# Engineering an antibody Fv against a cold-shock protein

The target is a cold-shock protein from Bacteroidota, a member of a family of small nucleic acid-binding proteins. Its modelled binding site spans several β-strands and their loops, with exposed hydrophobic side chains among polar ones.

Target sequence: MIREGVVVFFNKLRGFGSICSNHEIFAFVARDVKGAIYTFNEVTFLVKETLSGKRAYEIKLLIRNLFAERK

Starting heavy and light variable domains: VH: EVQLVESGGGVVQPGGSLRLSCVASGFTFRRHVMNWVRQAPGKGLEWVAFVAPKYGAEYYAESVRGRFTISRDDSKNTVFLQMDSLRPEDTAIYYCAKYERYIGGGSPSIYLEHWGQGTLVTVSS VL: QSALTQPASVSGSPGQSITISCTGTSSDVENYNHVSWYRQHPGEAPKAIIFDNSRRLSGISNRFSGSKFGNTASLTISGLQAEDEADYYCAAFREFKGTLFGGGTKVTVL

This is the structural model for those sequences.
Amino acid sequence: MIREGVVVFFNKLRGFGSICSNHEIFAFVARDVKGAIYTFNEVTFLVKETLSGKRAYEIKLLIRNLFAERK
Amino acid sequence: EVQLVESGGGVVQPGGSLRLSCVASGFTFRRHVMNWVRQAPGKGLEWVAFVAPKYGAEYYAESVRGRFTISRDDSKNTVFLQMDSLRPEDTAIYYCAKYERYIGGGSPSIYLEHWGQGTLVTVSS
Amino acid sequence: QSALTQPASVSGSPGQSITISCTGTSSDVENYNHVSWYRQHPGEAPKAIIFDNSRRLSGISNRFSGSKFGNTASLTISGLQAEDEADYYCAAFREFKGTLFGGGTKVTVL
């Protein structure tokens, strides 16, 4: 099931980060990211269970509809 | 121009509660992470909490975790800080502030570009 | 605990240059990649002056410059003026801990 969340932390040098979705934290590693994402980007992802907890994978930037920008 | 206006400060006894509000204008509020930062009299700045627009992403300084709750109402462009079990050391000016994100070299710079004027909370017996 | 260490005070005469240091622990270099600086005049809210180590916010005089080398960020104020008398804070965003501020530096213009 595809989920939506926000990247709350991403340490690119160490290769890991976390996504928050519906008040729940999902760890991820950089190799599971498709494309470029940054802290506070919205993303889509899949979830798998691991011995160390829930992990996000297939992580992609969520393409949002454009809104009127502040000028 | 970005404007942040805090309100709800006052004098309370230890163990009491207060709710702070910060009304925002001049930017797309629902797309920004909002913060509370406090400053005790004569002391430095201390980050208190932030809340992201969605997904229940909220984080707290260890000193307030379990006692304070940050929340937001995007329909009113307002961020809140519910402060419970207040202690004398919570006495401070509380500022609302907006994170900005700059991507110049592979990872983002996240900084507090806009600040409100602050609202004073005094906890004294 | 990780901290950003600043001198408590720095002073200078009008026209001189001063530098405020902001040092994190060596184990936190990656956490302090992007330092921001804030100025606070007495009785006022803080105002961002530098972000991303060295970039000035709009309206900030080019007398203010920022740099970072290793685990130490620096704010330099050249051509010191009376209006520069204020408290100055460095800060960095931290995983799971939001923004960490330095202890602040009181700048006095003699």
């Amino acid at each position: 099931m595809i989920r939506e969340g926000v990247v709350v932390f991403f340490n690119k040098l160490r290769g890991f980060g976390s996504i928050c979705s519906n008040h729940e934290i999902f760890a991820f590693v950089a190799r599971d990211v498709k494309g470029a994402i940054y802290t506070f980007n919205e993303v889509t992802f899949l979830v798998k269970e691991t011995l160390s907890g829930k992990r996000a994978y297939e992580i992609k930037l969520l393409i949002r509809n454009l809104f009127a920008e502040r000028k | 121009e970005v404007q942040l206006v805090e309100s709800g400060g006052g004098v309370v006894q230890p163990g009491g509660s207060l709710r702070l509000s910060c009304v925002a204008s001049g930017f797309t509020f629902r797309r920004h992470v909002m913060n509370w930062v406090r400053q005790a009299p004569g002391k430095g700045l201390e980050w208190v909490a932030f809340v992201a627009p969605k997904y229940g992403a909220e984080y707290y300084a260890e000193s307030v975790r379990g006692r304070f709750t940050i929340s937001r109402d995007d329909s009113k462009n307002t961020v809140f800080l519910q402060m419970d079990s207040l202690r004398p050391e919570d006495t401070a000016i509380y500022y609302c502030a907006k994170y900005e994100r700059y991507i110049g070299g592979g990872s983002p710079s996240i900084y507090l570009e806009h600040w409100g004027q602050g609202t004073l909370v005094t906890v004294s017996s | 605990q990780s901290a950003l260490t600043q001198p408590a005070s720095v002073s200078g005469s009008p026209g001189q240059s001063i530098t405020i240091s902001c040092t994190g622990t060596s184990s936190d270099v990656e956490n302090y990649n992007h330092v921001s600086w804030y100025r606070q005049h007495p009785g006022e809210a803080p105002k961002a002056i530098i972000f991303d180590n060295s970039r000035r916010l709009s309206g900030i005089s080019n007398r203010f410059s920022g740099s970072k080398f290793g685990n130490t960020a620096s704010l330099t104020i050249s051509g010191l003026q009376a209006e520069d008398e204020a408290d100055y804070y460095c800060a960095a965003f931290r995983e799971f801990k939001g923004t960490l501020f330095g202890g602040g530096t009181k700048v006095t213009v003699l």

All structures are predictions, and binding outcomes are computed from their interfaces rather than measured. Numbering runs sequentially along each chain. Antibody residues are labelled heavy or light, and all others belong to the target.

At the start, heavy V33, F50, Y99 and I110 gather with light F93 around target F40. Heavy Y55 lies against target E4, G5 and V6, while light CDR3 covers target F9. Each variant is made from the baseline, the best design so far, and compared with it.

## Light F96→E

Light F96, in CDR3, rests against target F9 and S18. The predicted change in binding with glutamate here is an increase, and the variant becomes the baseline.

The glutamate still touches target F9 and adds a hydrogen bond to S18. This spot seems to suit a side chain with a polar tip, which phenylalanine lacks.

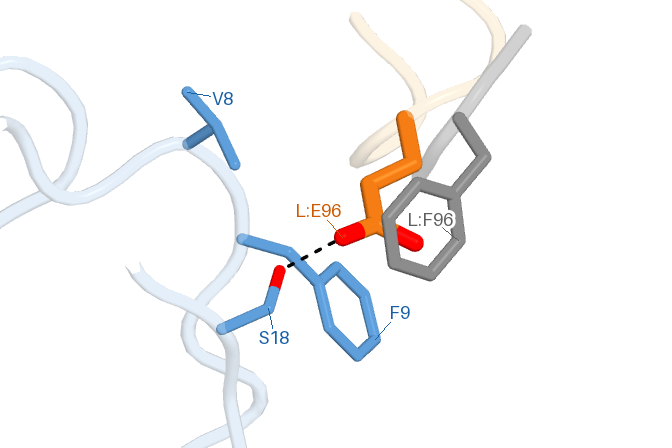
Light F96→E beside target V8, F9 and S18, with the old side chain gray, the new one orange and target residues blue. Only one of the repeated predictions is pictured each time, with dashes for its possible hydrogen bonds; the text counts only contacts that most of the models share.

## Heavy E113→A

Heavy E113, in CDR3, forms a salt bridge with target R70. With alanine, predicted binding is severely impaired, and the baseline stands.

The variant has no reliably modelled position on the target. Alanine cannot pair with arginine, so the salt bridge is probably an important anchor.

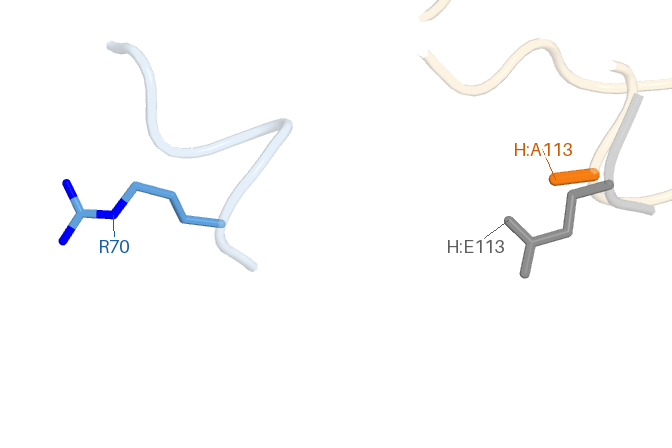
Heavy E113→A beside target R70.

## Light R94→A

Light R94, in CDR3, makes no consistent contact with the target. Computationally, the alanine variant binds more favorably than the baseline, and it is carried forward.

The alanine only grazes target F9, while light E30 gains contact with target L13. Removing a long, charged side chain may let nearby loops settle, though the contacts give no firm explanation.

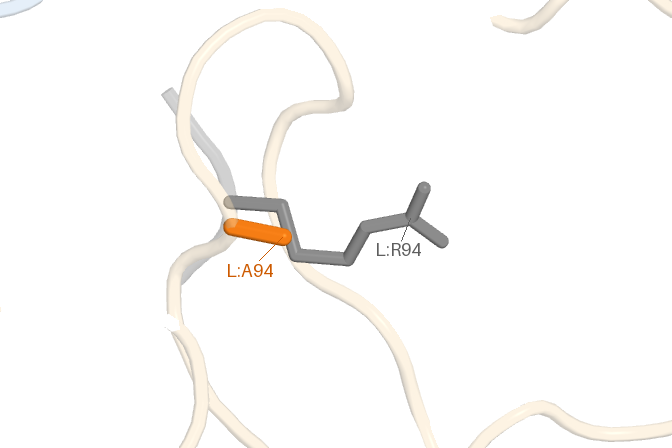
Light R94→A, with no target residue near enough to be drawn.

## Heavy Y55→N, heavy I103→M and light E96→W

Heavy Y55, in CDR2, lies against target E4, G5, V6, S21 and E42, hydrogen-bonds to E42, and pairs its backbone with those of N22 and H23. Heavy I103, in CDR3, touches target Y38 and E69, and light E96 touches target F9. If all three substitutions are made, the baseline is expected to be by far the better binder, so it is retained.

No dependable complex emerges. Losing the broad tyrosine surface is a plausible cause, but the three effects cannot be separated.

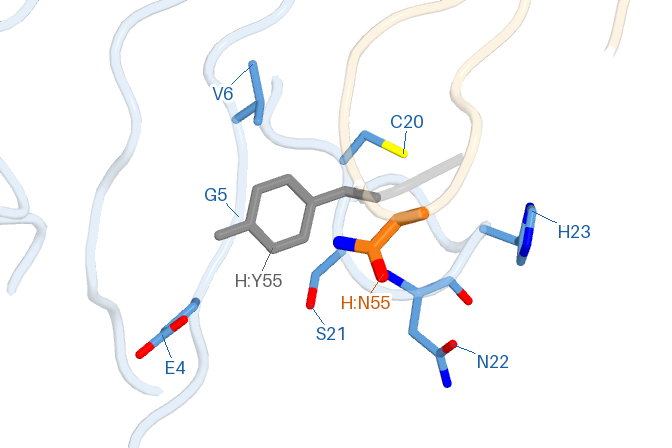
Heavy Y55→N among target E4, G5, V6, C20, S21, N22 and H23.

## Heavy Y55→E

Here heavy Y55 alone changes, placing glutamate where the ring meets target E4, V6, E42 and their neighbors. The bottom line is much poorer predicted binding, and the tyrosine stays.

The binding geometry is again uncertain. The substitution removes the ring and brings negative charge toward two target glutamates, so both lost packing and repulsion may contribute.

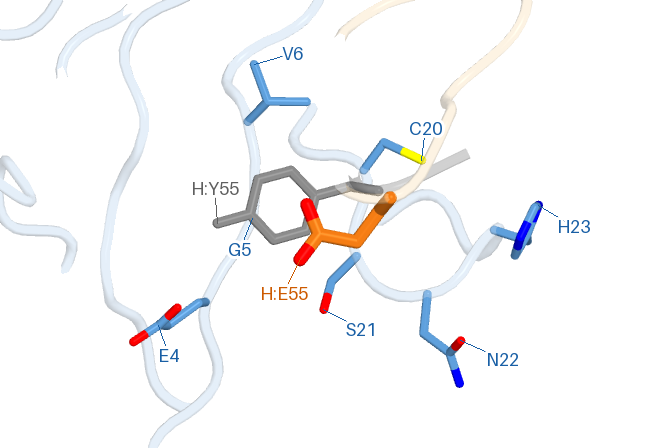
Heavy Y55→E laid onto the baseline's pose, near target E4, G5, V6 and C20 through H23.

## Heavy V33→W, heavy Y55→Q and light E96→I

Heavy V33, in CDR1, touches target F40, heavy Y55 covers the patch around target G5, and light E96 meets target F9. In prediction, this variant looks like a large step backward, and it is set aside.

Its contacts cannot be assigned with confidence, nor can one substitution be blamed. Still, all three variants lacking heavy Y55 fare badly, which suggests that smaller polar side chains cannot stand in for the ring.

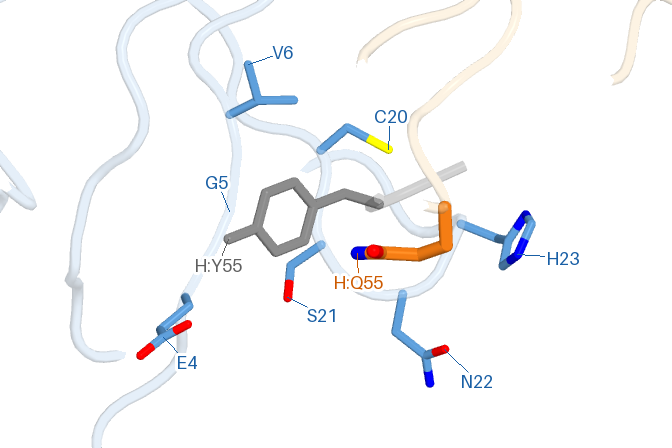
Heavy Y55→Q laid onto the baseline's pose, near target E4, G5, V6 and C20 through H23.

## Heavy R101→W, heavy G106→Q and light F51→E

In CDR3, heavy R101 touches target F40, forms a salt bridge with E69 and bonds to the backbones of T39 and R70. The backbone of heavy G106 bonds to target K12, and light F51, in the framework, lies against target R70. The predicted change in binding is essentially none, so the baseline is kept.

The tryptophan touches target F40 and F67, the glutamine keeps the backbone bond, and light E51 forms a salt bridge with target R70. However, light R55 now sits near that same positive charge, and heavy R31 and H32 lose contacts in the target's L66 to A68 stretch. Gains and losses may cancel.

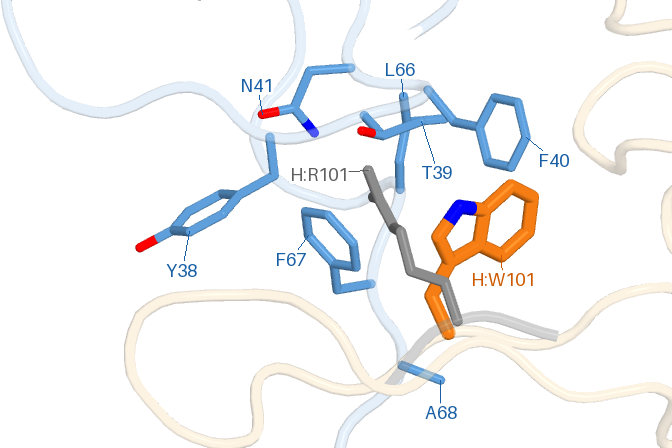
Heavy R101→W near target Y38 through N41 and L66 through A68.

## Light E30→G

Light E30, in CDR1, rests against target N11 and L13. With glycine, predicted binding is preserved, and the baseline does not change.

The glycine makes no lasting contact, while heavy R31 gains a hydrogen bond to the backbone of target N65. The glutamate's contacts appear to be dispensable or readily offset.

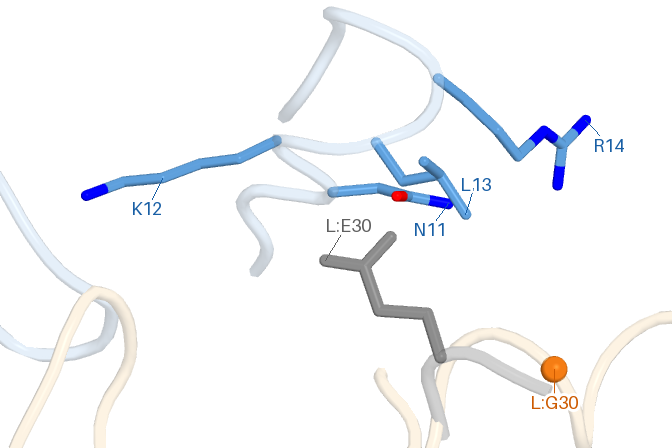
Light E30→G beside target N11, K12, L13 and R14.

## Heavy G56→N, heavy Y99→I and heavy P108→Q

Heavy G56, in CDR2, only brushes target C20 and H23. In CDR3, heavy Y99 touches target F40 and heavy P108 touches target Y38. Computationally, the variant's binding compares favorably with the baseline's, and all three substitutions are carried forward.

The asparagine lies against target N22 and H23, hydrogen-bonding to the first and pairing backbones with the second. The isoleucine keeps the F40 contact, and the glutamine keeps Y38 while bonding to the backbone of T39. Heavy A52 and A57 reach target V6, and heavy E58 bonds to target H23, although heavy Y55, R101 and I103 give up some contacts. The new polar network probably helps, but no single substitution can take the credit.

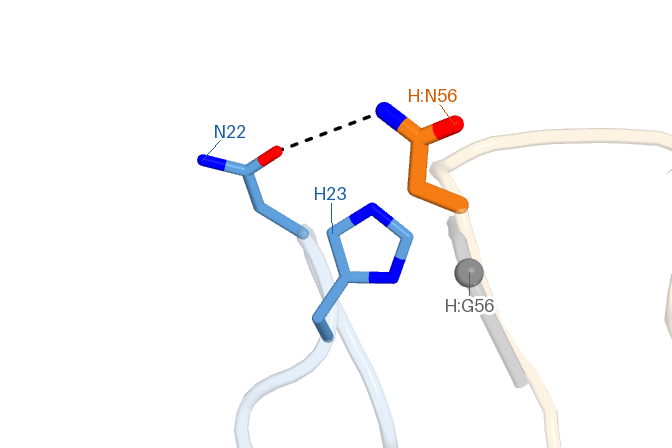
Heavy G56→N beside target N22 and H23.

## Heavy V33→E

Heavy V33 belongs to the hydrophobic cluster around target F40. If glutamate replaces it, the baseline is predicted to remain much the better binder, so valine is retained.

The glutamate still touches target F40, but heavy H32 and P53 lose target A68 and F67, and heavy Y55 loses its hydrogen bond to target E42. Burying a carboxylate beside a phenyl ring is probably costly and may disturb the neighboring loops.

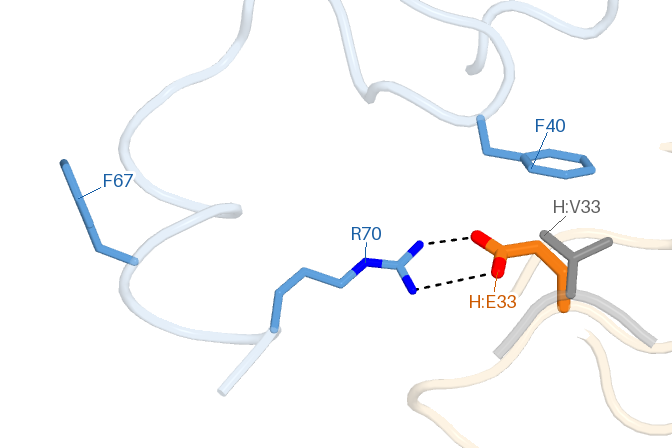
Heavy V33→E near target F40, F67 and R70.

## Heavy P53→I, heavy R101→W and light L57→Q

Heavy P53, in CDR2, rests on target F67. Heavy R101 touches target F40 and pairs backbones with R70, which light L57, in CDR2, just grazes. The net prediction is far poorer binding, and none of the substitutions is kept.

The antibody shifts on the target. The isoleucine meets target E42 instead of F67, the tryptophan retains only F40, and the glutamine has no stable partner. Heavy H32, A57 and E58 also lose contacts, despite gains elsewhere. Because heavy R101→W is tolerated in an earlier combination, suspicion falls on the loss of the rigid proline, but this variant does not isolate it.

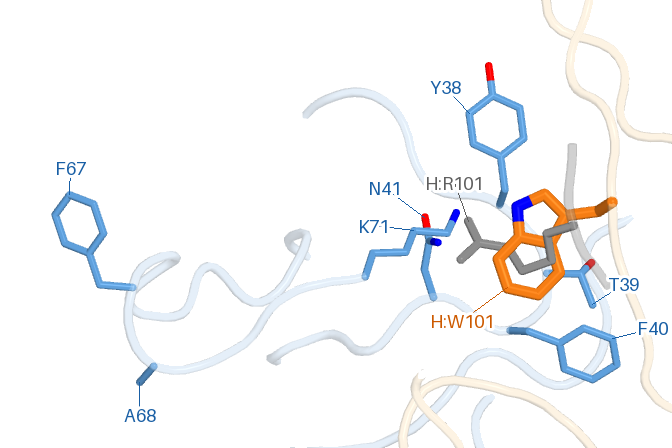
Heavy R101→W near target Y38 through N41, F67, A68 and K71.

## Heavy H32→I

Heavy H32, in CDR1, lies against target A68. As modelled, the isoleucine variant looks like a major setback, and histidine stays.

The isoleucine finds no regular contact. Heavy P53 parts from target F67, and heavy N56 and R101 lose bonds to target N22 and R70. New packing by heavy F50 and I103 evidently does not compensate. The histidine may help seat the target's C-terminal loop.

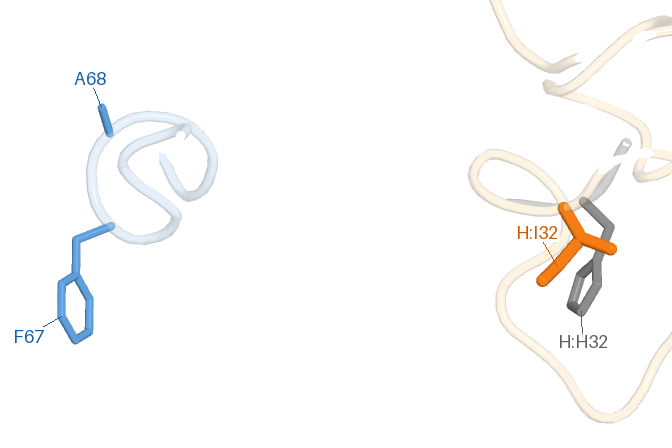
Heavy H32→I beside target F67 and A68.

## Heavy A57→F

Heavy A57, in CDR2, fits against target V6 and C20. The predicted change in binding with phenylalanine is a decrease, so alanine remains.

The ring reaches target V8, F9, C20 and I25, but heavy F50 and A52 lose target V8 and V6, and heavy Y55 loses its backbone bond to target N22. The larger side chain seems to gain contacts at its neighbors' expense.

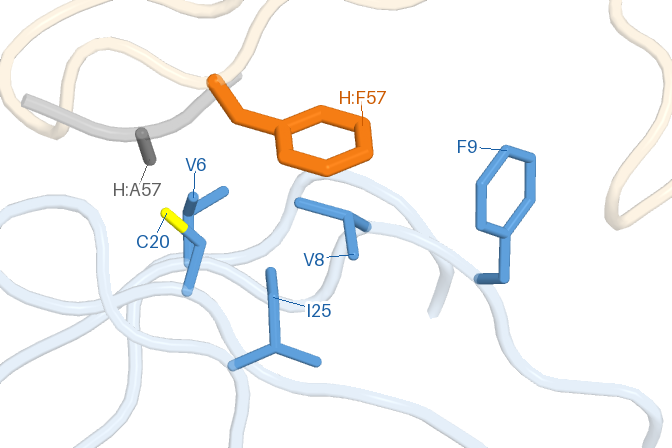
Heavy A57→F among target V6, V8, F9, C20 and I25.

## Light E96→L

In the current baseline, light E96 touches target F9 and F16 and hydrogen-bonds to N11. With leucine, predicted binding is strongly impaired, and glutamate is kept.

The leucine holds only target F9, and heavy N56 loses its bond to target N22. Glutamate thus outperforms both phenylalanine and leucine in single substitutions, plausibly because it accepts a hydrogen bond, although its modelled partner varies between baselines.

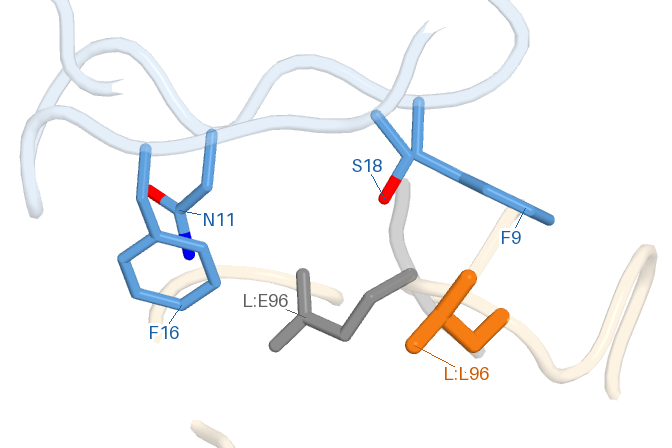
Light E96→L near target F9, N11, F16 and S18.

## Heavy E58→Q

Heavy E58, in CDR2, lies against target H23 and hydrogen-bonds to it. Computationally, the glutamine variant binds far less favorably than the baseline, which stands.

The glutamine scarcely reaches target H23, heavy N56 loses its bonds to target N22 and H23, and heavy F50 loses target V8. Since glutamine and glutamate are similar in size, the carboxylate itself probably supports this network.

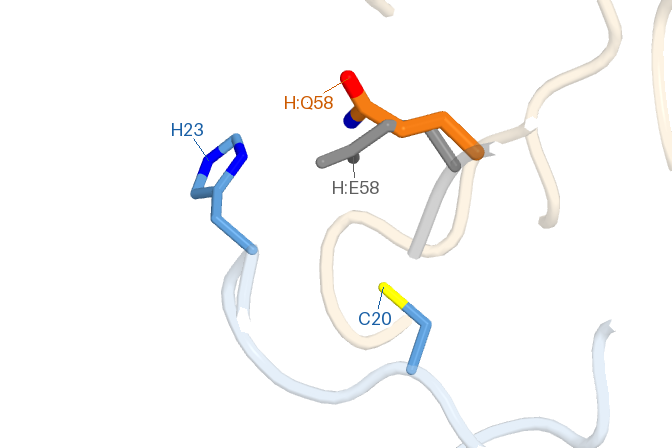
Heavy E58→Q beside target C20 and H23.

## The combined substitutions

The best design carries light F96→E and R94→A with heavy G56→N, Y99→I and P108→Q. It is predicted to bind far better than the starting design, through a confidently modelled interface.

Final sequences: VH: EVQLVESGGGVVQPGGSLRLSCVASGFTFRRHVMNWVRQAPGKGLEWVAFVAPKYNAEYYAESVRGRFTISRDDSKNTVFLQMDSLRPEDTAIYYCAKIERYIGGGSQSIYLEHWGQGTLVTVSS VL: QSALTQPASVSGSPGQSITISCTGTSSDVENYNHVSWYRQHPGEAPKAIIFDNSRRLSGISNRFSGSKFGNTASLTISGLQAEDEADYYCAAFAEEKGTLFGGGTKVTVL

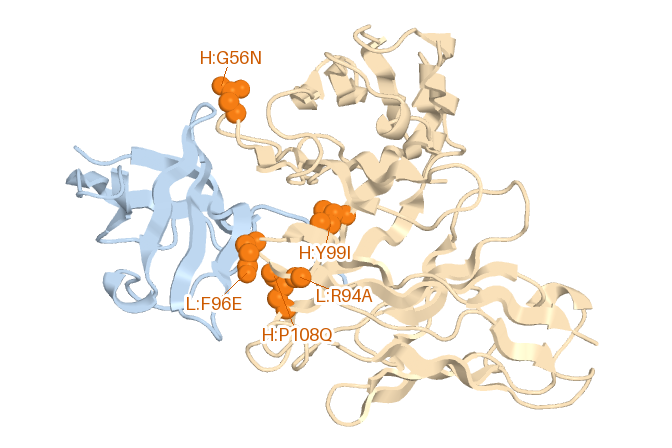
The whole final complex, with the target pale blue, the antibody pale orange and side chains that differ from the start as orange spheres.

The predictions favor a hydrophobic enclosure for target F40, supplied by heavy V33, F50, I99 and I110 and light F93. In heavy CDR2, they favor tyrosine at 55, a small side chain at 57 and glutamate at 58, with asparagine at 56 joining the bonds to target N22 and H23. The target's C-terminal loop appears to need heavy H32 against A68 and an acidic heavy 113 opposite R70. Near target F9, glutamate is preferred at light 96 and alanine over arginine at light 94, while light 30 tolerates losing its side chain.

The predictions argue against a negative charge at heavy 33, loss of the ring at heavy 55, bulk at heavy 57, and removal of the carboxylates at heavy 58, heavy 113 or light 96.